# A Nanobody Against DNA Recombination-Mediator Protein A

## The target and its site

The target is the bacterial DNA recombination-mediator protein A (DprA), which helps load the recombinase RecA onto single-stranded DNA. The sequence used here may be one domain of the full protein.

Target sequence: MEISYLKQYNSNYPLALTQRLSSNAPESISAIGNLDILRNRKIGLFCSVKCPGHLILKAYDLAQALRQDNITVISGFQSPVERDCLNILLRGSQPIIICLARSMENMRLKSEYKKPLSDGCLLLLSPFINKPIRPTTATTIYRNRIVASLADSIVIIHAEPNGRIEQLSHEISAWQKPLYTFESSANDNLIGIGAKSLSIDKLSGYE

The site is strongly polar and of mixed charge. Basic side chains (Arg39, Arg41, Lys42, Arg67, Lys115) lie among acidic ones (Asp36, Asp119, Asp152), with small polar loop residues such as Asn40, Asn70 and Thr72 between them. Nonpolar surface is scarce, offered mainly by Ile71 and Pro95.

The binder is a nanobody, a single antibody domain that meets its target chiefly through three loops, CDR1, CDR2 and CDR3. Its residues are numbered sequentially along the chain.

Starting binder sequence: QVQLVESGGGLVQPGRSLRLSCAASGYTLSRGNTAWYRQAPGKQRELVASIAVSGRTKYADSVKGRFTISRDNGKNTVYLQMNSLKPEDTAVYYCNVLGRRYWGQGTQVTVSS

Predicted structure:
């Protein structure tokens, strides 16, 4: 697969990145796949590494509904629940954006990406050019800000209190970007900053 | 600027057929996923059919075997052939490109005796 580059001064660079990240926006983004997916309306998806079991089940129901409704999903798909959601989404044909926390240098494409790539339904992005060849805590944090900037609205399945996803949620709220979560006492930190309750039956109303 | 114009709706009796068209300007339909959605009164807009860049199609369970989505790249137009229409198919039908970002004005399909 051929790697494309989106450079900050080119017309194909996503304006959402400079609008949200200003001087911290990446100068260049590596991409594999259909770049037109960047123009889609996108739902961002996040979940902490630790996630209560009842929220895991709701996340699976959400991923199935997003797949059925042809909704474009953007995520790092790195935490366990996020990876499970990707596996569910890959069974469909709706557009997906995977944002990597590593460079594409010497990266091998997973076999399950081949068909979605050839169908024009998958886009891989990386804000990292040469290094690192493996995710780190710092690159994961930065990648999550890229995902949140590119998304039109955001669903956080669960944010561990005082964790990285909760910290991200404060930035999302400060941007006044639509933020949703599942109603649960485990998500009181998100409800408390203004996240709206998500109804899977009404996904078309969430943009 | 992207514009989508739907046509071909109307009032038909159950069991009849209609063909919807969506002509696009300002966007080349073969570059992305194109979809037909529908919205019945009081209901959420729902996916009916989609066609990928590769030409692969997907259908809602309620229309499989009755509806066919197709794309004519030369005319930059996507079609929805609707056969064996039922009263439950009554809705405004919308063409959509760029992942729910651009919509046409919609065309009414009414299936009744």
């Amino acid at each position: 697969m051929e790697i494309s580059y989106l450079k900050q001064y080119n017309s194909n660079y996503p304006l959402a990145l400079t609008q949200r990240l200003s001087s911290n926006a990446p100068e260049s983004i590596s991409a594999i796949g259909n770049l037109d997916i960047l123009r889609n309306r996108k739902i961002g998806l996040f979940c902490s590494v630790k996630c209560p079991g009842h929220l895991i089940l709701k996340a699976y129901d959400l991923a199935q509904a997003l797949r059925q409704d042809n909704i474009t999903v953007i995520s790092g798909f790195q935490s366990p629940v996020e990876r499970d959601c990707l596996n569910i989404l890959l069974r469909g044909s709706q557009p997906i954006i995977i944002c990597l926390a590593r460079s594409m240098e010497n990266m091998r494409l997973k076999s399950e990406y081949k068909k979605p790539l050839s169908d024009g339904c998958l886009l891989l992005l990386s804000p990292f050019i040469n290094k690192p060849i493996r995710p780190t805590t710092a690159t994961t944090i930065y990648r999550n800000r890229i995902v949140a900037s590119l998304a039109d609205s955001i669903v956080i399945i669960h944010a561990e209190p005082n964790g990285r996803i909760e910290q991200l949620s404060h930035e999302i709220s400060a941007w006044q970007k639509p933020l949703y979560t599942f109603e649960s006492s485990a998500n009181d930190n998100l409800i408390g900053i203004g996240a709206k309750s998500l109804s899977i039956d009404k996904l078309s109303g969430y943009e | 600027q992207v514009q989508l114009v739907e046509s071909g709706g109307g009032l038909v009796q159950p069991g009849r057929s209609l063909r919807l068209s969506c002509a696009a300007s300002g966007y080349t339909l073969s570059r992305g996923n194109t979809a037909w959605y529908r919205q019945a009164p009081g209901k959420q807009r729902e996916l009916v059919a989609s066609i990928a860049v590769s030409g692969r199609t997907k259908y809602a369970d309620s229309v499989k075997g009755r509806f066919t989505i197709s794309r004519d790249n030369g005319k930059n137009t996507v079609y929805l052939q609707m056969n064996s229409l039922k009263p439950e198919d009554t809705a405004v039908y919308y063409c959509n490109v760029l992942g729910r970002r651009y919509w046409g004005q919609g065309t009414q399909v009414t299936v009744s005796s």

In the starting model, binder Arg31 pairs with target Asp36, Arg56 with Asp119, and Arg101 with Asp152. Every structure and every binding outcome discussed here is a computational prediction, not a laboratory measurement. Each round is compared with the incumbent, the best design so far.

## The charged rim and the CDR3 tip

The first round makes two replacements, R31S in CDR1 and G99S in CDR3. In the starting design, Arg31 forms a salt bridge with target Asp36, while its backbone hydrogen-bonds to Asn34. Gly99 has no side chain to offer and meets Arg41 through backbone alone. The predicted effect of the pair is positive, and both replacements are carried forward. Ser31 keeps the backbone bond to Asn34 but gives up the salt bridge. Ser99 now packs against Asn40 and hydrogen-bonds to both the side chain and the backbone of Thr72. Nearby, binder Tyr27 gains contacts with Asp36 and Arg39. A small hydroxyl probably suits the polar surface around Thr72, though this round alone cannot divide the credit.

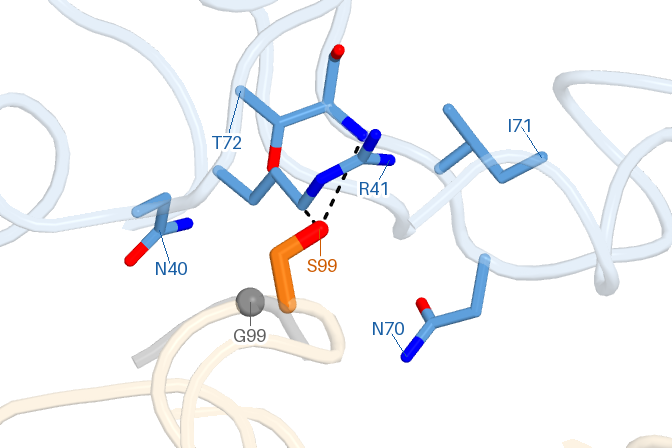
Close-up of G99S with target residues Asn40, Arg41, Asn70, Ile71 and Thr72; the old side chain is gray, the new one orange and the target blue. Dashes in these pictures mark polar contacts in a single prediction; the text follows the consensus of the predictions, so the two can differ.

The next round joins R56Q in CDR2 to R100W in CDR3. Arg56 bridges to target Asp119, with Lys115 close by. Arg100 packs on Ile71 and hydrogen-bonds to the backbone of Leu203 and Tyr206, despite the like charge of Arg41 nearby. The calculation strongly disfavors this pair, and the incumbent stands. The model no longer settles on a reliable placement, so there are no new contacts to interpret. Neutral glutamine cannot replace the salt bridge to Asp119, which may contribute, but the two replacements are not separated.

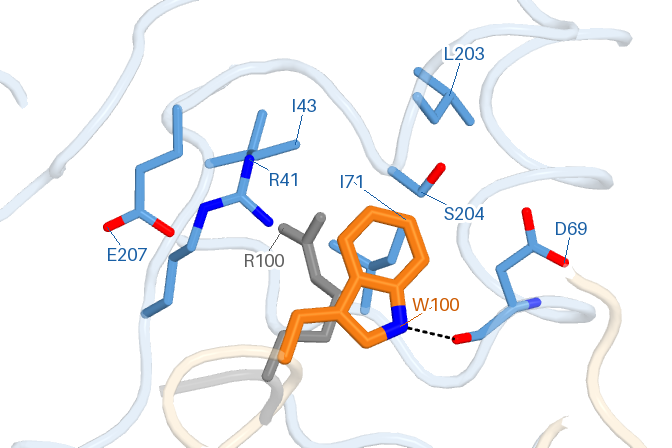
Close-up of R100W with target residues Arg41, Ile43, Asp69, Ile71, Leu203, Ser204 and Glu207.

## Along CDR3

L98G is tried alone. Leu98 packs on the target's Arg39 and shares a backbone-to-backbone hydrogen bond with Arg41. Predicted affinity decreases sharply, and Leu98 stays. Gly98 retains the backbone bond but has no side chain to cover Arg39. Elsewhere the contacts are reshuffled: Ser31 gains a hydrogen bond to Asp36, while Tyr27 loses its own to that residue and Ser54 loses its bond to Asp119. The missing bulk at position 98 is a plausible reason for the drop.

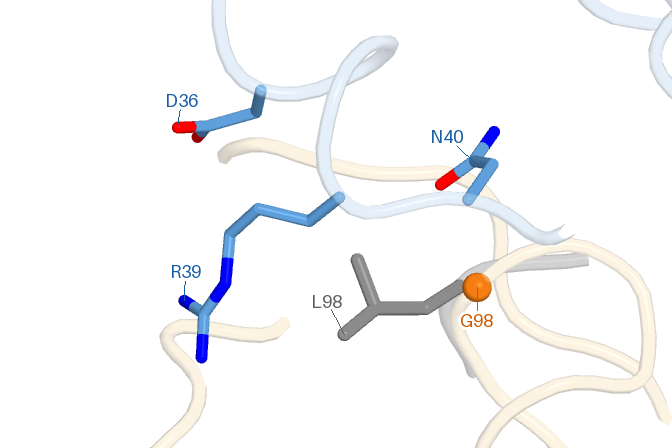
Close-up of L98G with target residues Asp36, Arg39 and Asn40.

S99N then enlarges the side chain at the CDR3 tip while keeping it polar. Ser99 rests against target Asn40 and hydrogen-bonds to Thr72. The predicted effect is strongly negative, so the serine is retained. No dependable pose emerges for the variant. Since asparagine can also hydrogen-bond, its greater size is the likelier difficulty.

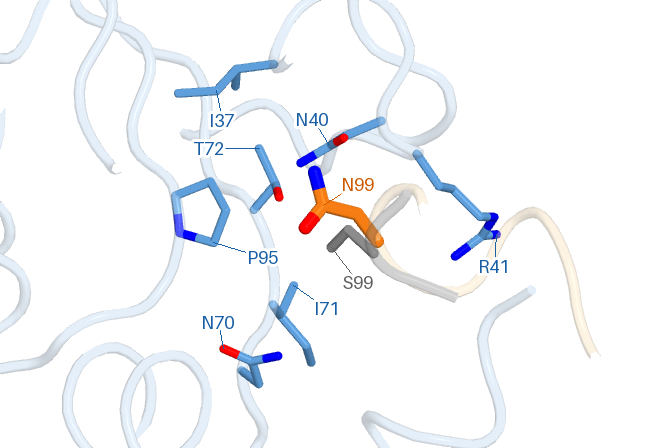
Close-up of S99N, laid onto the earlier design's pose, with target residues Ile37, Asn40, Arg41, Asn70, Ile71, Thr72 and Pro95.

S99G goes the other way, removing the side chain that touches Asn40 and Thr72. Because Ser31 remains, this variant is the starting design with R31S as its only replacement. It too is heavily disfavored by the calculation, and the incumbent is unchanged. The predicted placement becomes uncertain, presumably because glycine cannot supply the serine's hydrogen bonds. The comparison also clarifies the first round: once Arg31 has become serine, the predicted gain depends on Ser99.

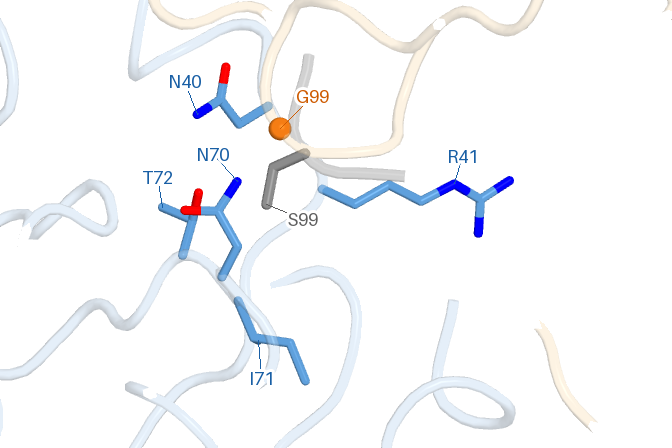
Close-up of S99G with target residues Asn40, Arg41, Asn70, Ile71 and Thr72.

Two neighbors change together in the following round, S99F and R100K. The serine's contacts with Asn40 and Thr72 are at stake, as are the arginine's packing on Ile71 and its bonds to the backbone of Leu203 and Tyr206. Predicted affinity falls steeply, and neither replacement is kept. The model finds no trustworthy arrangement. Phenylalanine is large and cannot hydrogen-bond through its side chain, a poor match for this polar patch, but any share due to Lys100 remains unknown.

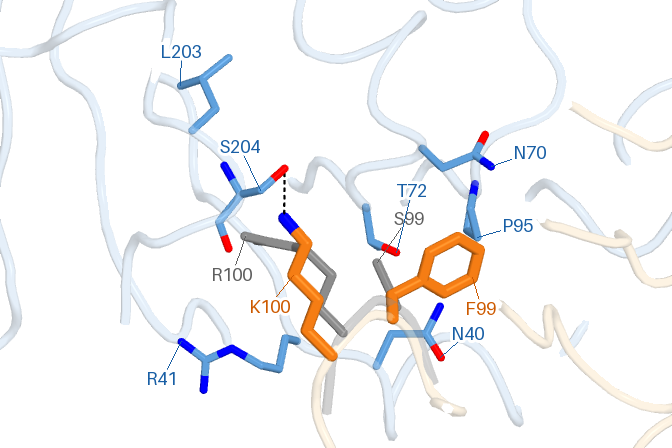
Close-up of S99F and R100K with target residues Asn40, Arg41, Asn70, Thr72, Pro95, Leu203 and Ser204.

## CDR1 and CDR2 on the acidic residues

This round combines Y27W in CDR1 with V53E in CDR2. Tyr27 hydrogen-bonds to target Asp36 and packs on it and on Arg39, while Val53 sits against Gly120. The pair is strongly disfavored, leaving the incumbent in place. Here the binder is predicted to sit differently on the target: Trp27 packs on Ser93, and Glu53 lies against Gln68, with a backbone-to-backbone hydrogen bond. The bulkier tryptophan may not fit the original arrangement, but with the whole pose altered, the contacts cannot say which replacement matters more.

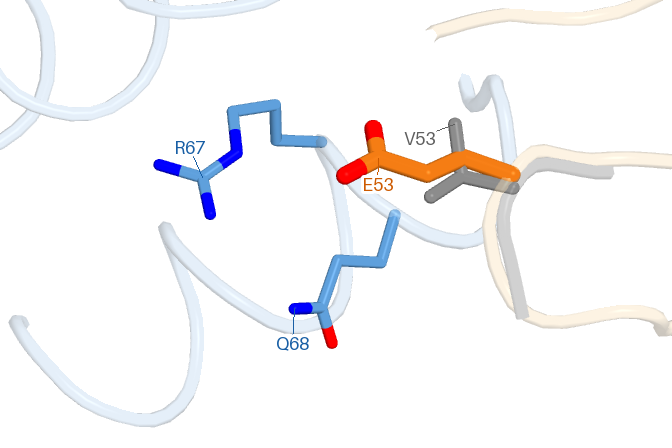
Close-up of V53E, with the old binder laid onto the new pose, and target residues Arg67 and Gln68.

S31T adds one methyl group in CDR1, at a serine whose backbone hydrogen-bonds to target Asn34. The predicted effect is negative, though less severe than a lost pose, and Ser31 stays. Thr31 preserves the bond to Asn34. The only recorded loss is distant, where binder Arg100 gives up its bond to the backbone of Tyr206. These contacts barely explain the result; slight crowding by the extra methyl is one possibility.

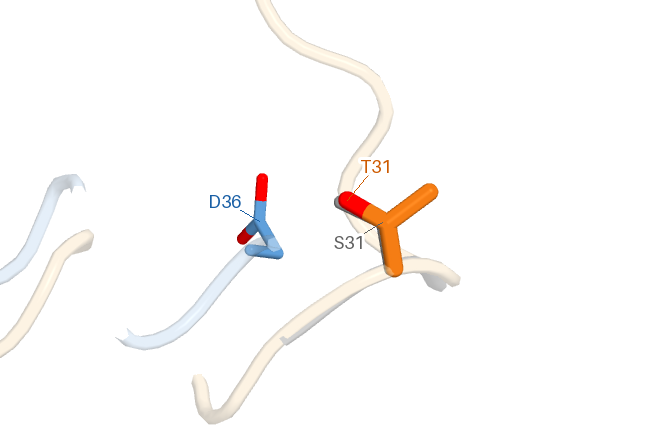
Close-up of S31T with target residue Asp36.

S54G concerns the serine that faces Asp119 from CDR2. Ser54 packs on that target residue and hydrogen-bonds to it through both side chain and backbone. Predicted affinity decreases greatly without the side chain, so the serine is kept. The variant is left without a convincing pose. Glycine has no hydroxyl with which to bond to Asp119, and this is the simplest likely reason.

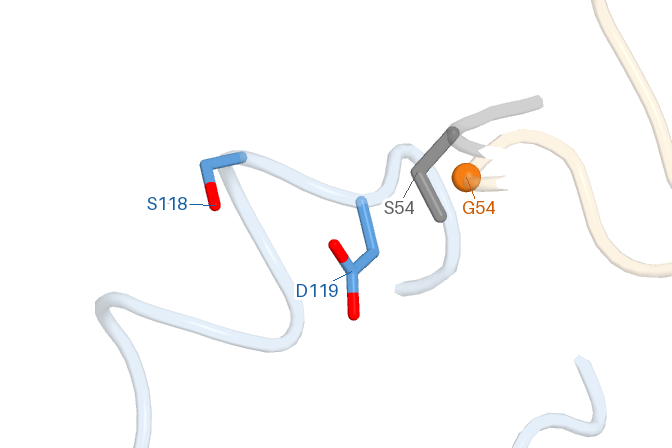
Close-up of S54G with target residues Ser118 and Asp119.

Y27F and G32R come next, both in CDR1. Tyr27 touches Asp36 and Arg39, with a hydrogen bond to the former; Gly32 makes only marginal contact with Asn34 and Asp36. The calculation disfavors the combination by a wide margin, and the incumbent holds. No clear binding arrangement survives. Phenylalanine lacks the hydroxyl that reaches Asp36, and arginine puts a long side chain where there was none. That added bulk may be hard to accommodate, but the two effects are not isolated.

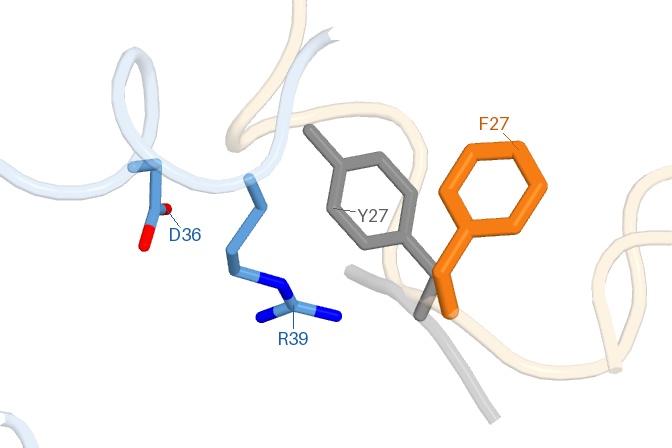
Close-up of Y27F with target residues Asp36 and Arg39.

In CDR2, S50T is paired with S54Y. Ser50 lies at the edge of contact with target Asn70 and Ser93, whereas Ser54 is firmly engaged with Asp119. Again the predicted effect is strongly negative, and both serines remain. The model loses its confident placement. Tyrosine still carries a hydroxyl but is far larger than serine, so size is a reasonable suspect at position 54, with the contribution of Thr50 unresolved.

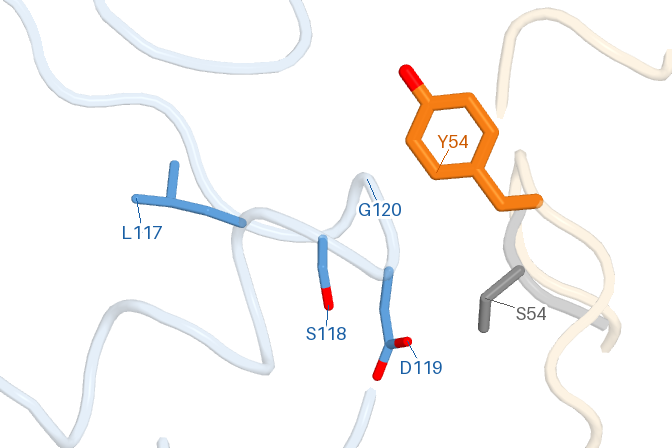
Close-up of S54Y with target residues Leu117, Ser118, Asp119 and Gly120.

## Between CDR2 and CDR3

A52I in CDR2 is now combined with L98G, the CDR3 replacement already seen alone. Ala52 only grazes target Asp119 and Cys121; Leu98 covers Arg39 and bonds to Arg41 through backbone. Predicted affinity increases, and both replacements join the incumbent. Ile52 packs on Ser93, Asp119 and Cys121, while Gly98 keeps its backbone bond. Tyr27 loses its hydrogen bond to Asp36 here, so that bond does not appear indispensable. The larger nonpolar side chain at 52 probably adds useful contact. L98G is unfavorable by itself in the earlier background, so the gain appears to need Ile52, but A52I without L98G is not tested.

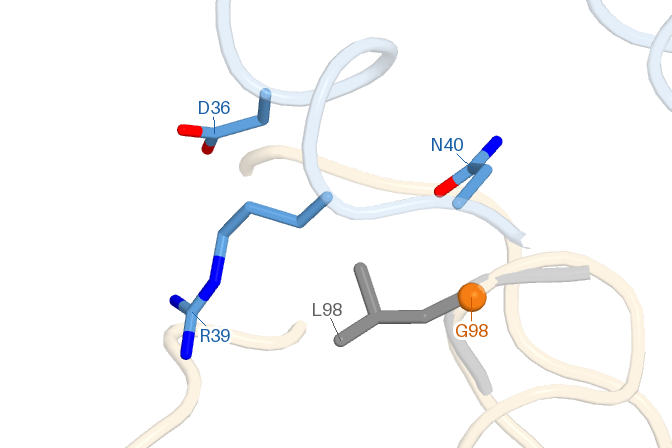
Close-up of L98G with target residues Asp36, Arg39 and Asn40.

With this new incumbent, S99D places a negative charge at the CDR3 tip. Ser99 now hydrogen-bonds to the side chains of both Asn40 and Thr72. The replacement is strongly disfavored, and the serine persists. As with asparagine, the pose becomes unreliable. Aspartate is close to asparagine in size and likewise larger than serine, which may explain why both fail in the calculation, even with basic Arg41 nearby.

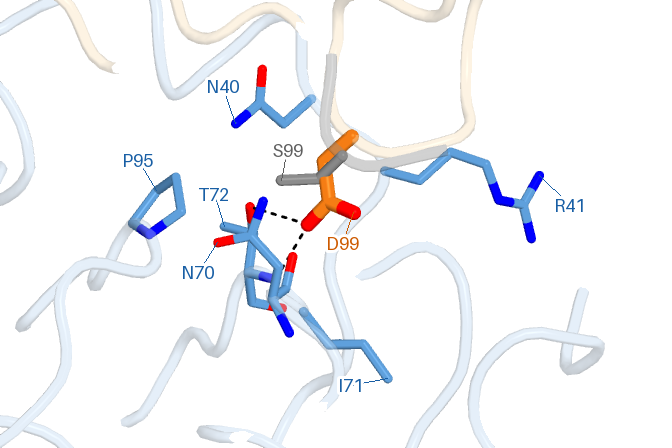
Close-up of S99D with target residues Asn40, Arg41, Asn70, Ile71, Thr72 and Pro95.

I52E exchanges the newly acquired isoleucine for an acid. Ile52 packs on Ser93, Asp119 and Cys121. The predicted effect is sharply negative, and Ile52 is retained. The model can no longer place the binder with assurance. A second negative charge beside target Asp119 would be expected to repel it, and glutamate also sacrifices the nonpolar contact.

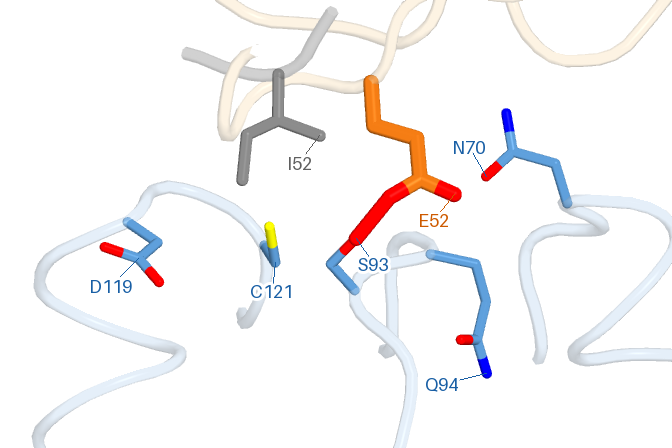
Close-up of I52E with target residues Asn70, Ser93, Gln94, Asp119 and Cys121.

## The center of CDR1 and its neighbors

N33I replaces a polar CDR1 side chain with a nonpolar one. Asn33 hydrogen-bonds to the backbone of target Ser93 and packs on Pro95. The calculation favors the replacement, and Ile33 is carried forward. It packs on both Asn70 and Pro95. Around it, the binder's Ser50, Lys58 and Ser99 all gain hydrogen bonds to Asn70, the last to its backbone. A nonpolar side chain is a natural partner for Pro95, and this seems to outweigh the lost bond to Ser93.

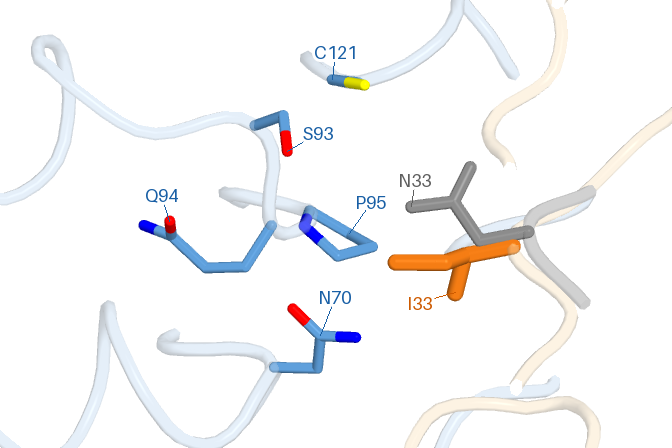
Close-up of N33I with target residues Asn70, Ser93, Gln94, Pro95 and Cys121.

S99I and Y102M then alter CDR3 together. Ser99 hydrogen-bonds to Asn40, Thr72 and the backbone of Asn70; Tyr102 makes only light contact with Arg39. Predicted affinity drops severely, and the incumbent is undisturbed. No credible pose is found. Isoleucine cannot form the serine's side-chain hydrogen bonds, a likely handicap on this polar patch, though Met102 may also play a part.

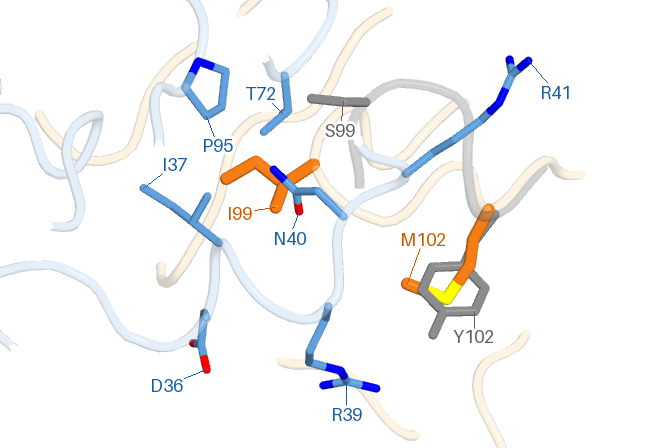
Close-up of S99I and Y102M, laid onto the earlier design's pose, with target residues Asp36, Ile37, Arg39, Asn40, Arg41, Thr72 and Pro95.

S31G strips the side chain from position 31. In the incumbent, Ser31 hydrogen-bonds to Asp36 and packs on it, while its backbone holds Asn34. The predicted effect is essentially neutral, so the incumbent keeps its serine. Gly31 preserves the backbone bond to Asn34 and loses both contacts with Asp36. Those side-chain contacts therefore seem to add little to the prediction.

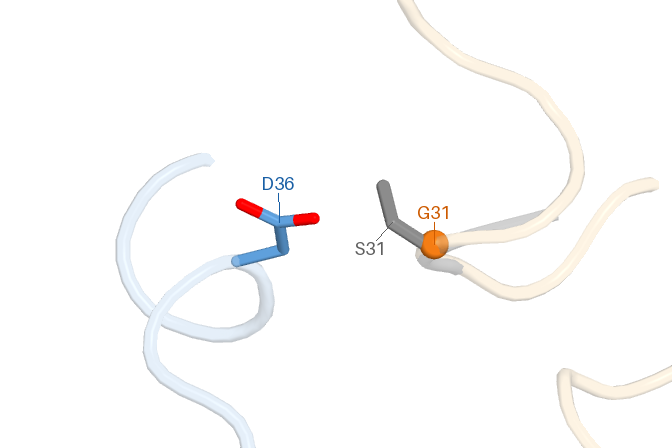
Close-up of S31G with target residue Asp36.

## The resulting interface

The best design carries R31S, N33I, A52I, L98G and G99S, and its predicted affinity is much higher than that of the starting binder.

Final binder sequence: QVQLVESGGGLVQPGRSLRLSCAASGYTLSSGITAWYRQAPGKQRELVASIIVSGRTKYADSVKGRFTISRDNGKNTVYLQMNSLKPEDTAVYYCNVGSRRYWGQGTQVTVSS

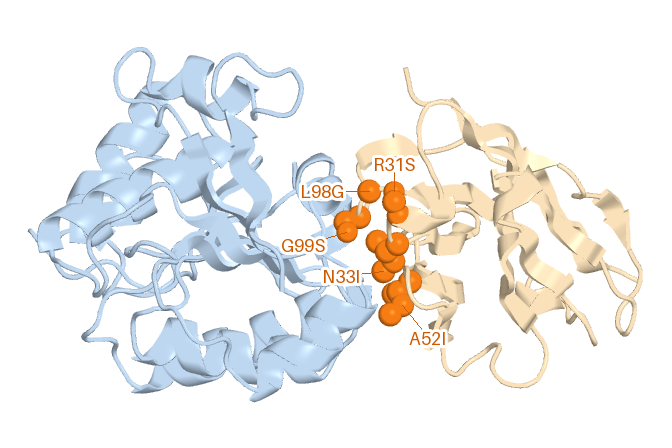
The whole final complex, with the target pale blue, the binder pale orange and the side chains that differ from the start shown as orange spheres.

## What this target wants from a binder

The predictions favor a small hydroxyl at the CDR3 tip. Ser99 reaches Asn40, Asn70 and Thr72, and in the tested backgrounds glycine, asparagine and aspartate each fare far worse; phenylalanine and isoleucine also fail, though alongside other replacements. Ser54 plays a similar role against Asp119: removing its side chain is costly, and tyrosine does badly in a paired test.

Nonpolar bulk is favored in two places. Isoleucine at 33 suits Asn70 and Pro95, and isoleucine at 52 packs beside Asp119 and Cys121, where glutamate is strongly disfavored. Glycine at 98 is acceptable alongside Ile52 but unfavorable in the earlier design without it.

Position 31 seems to need little beyond its backbone bond to Asn34: serine and glycine score alike in the prediction, and threonine does worse. The salt bridges from Arg56 to Asp119 and from Arg101 to Asp152 match the charges of the site. Their individual value is unproven, since Arg56 changes only in company and Arg101 never does. The same caution applies to Tyr27 and Arg100.

Overall, the calculations favor small polar groups over the asparagine and threonine patch, compact nonpolar side chains near Pro95 and Cys121, and no added acid beside Asp119.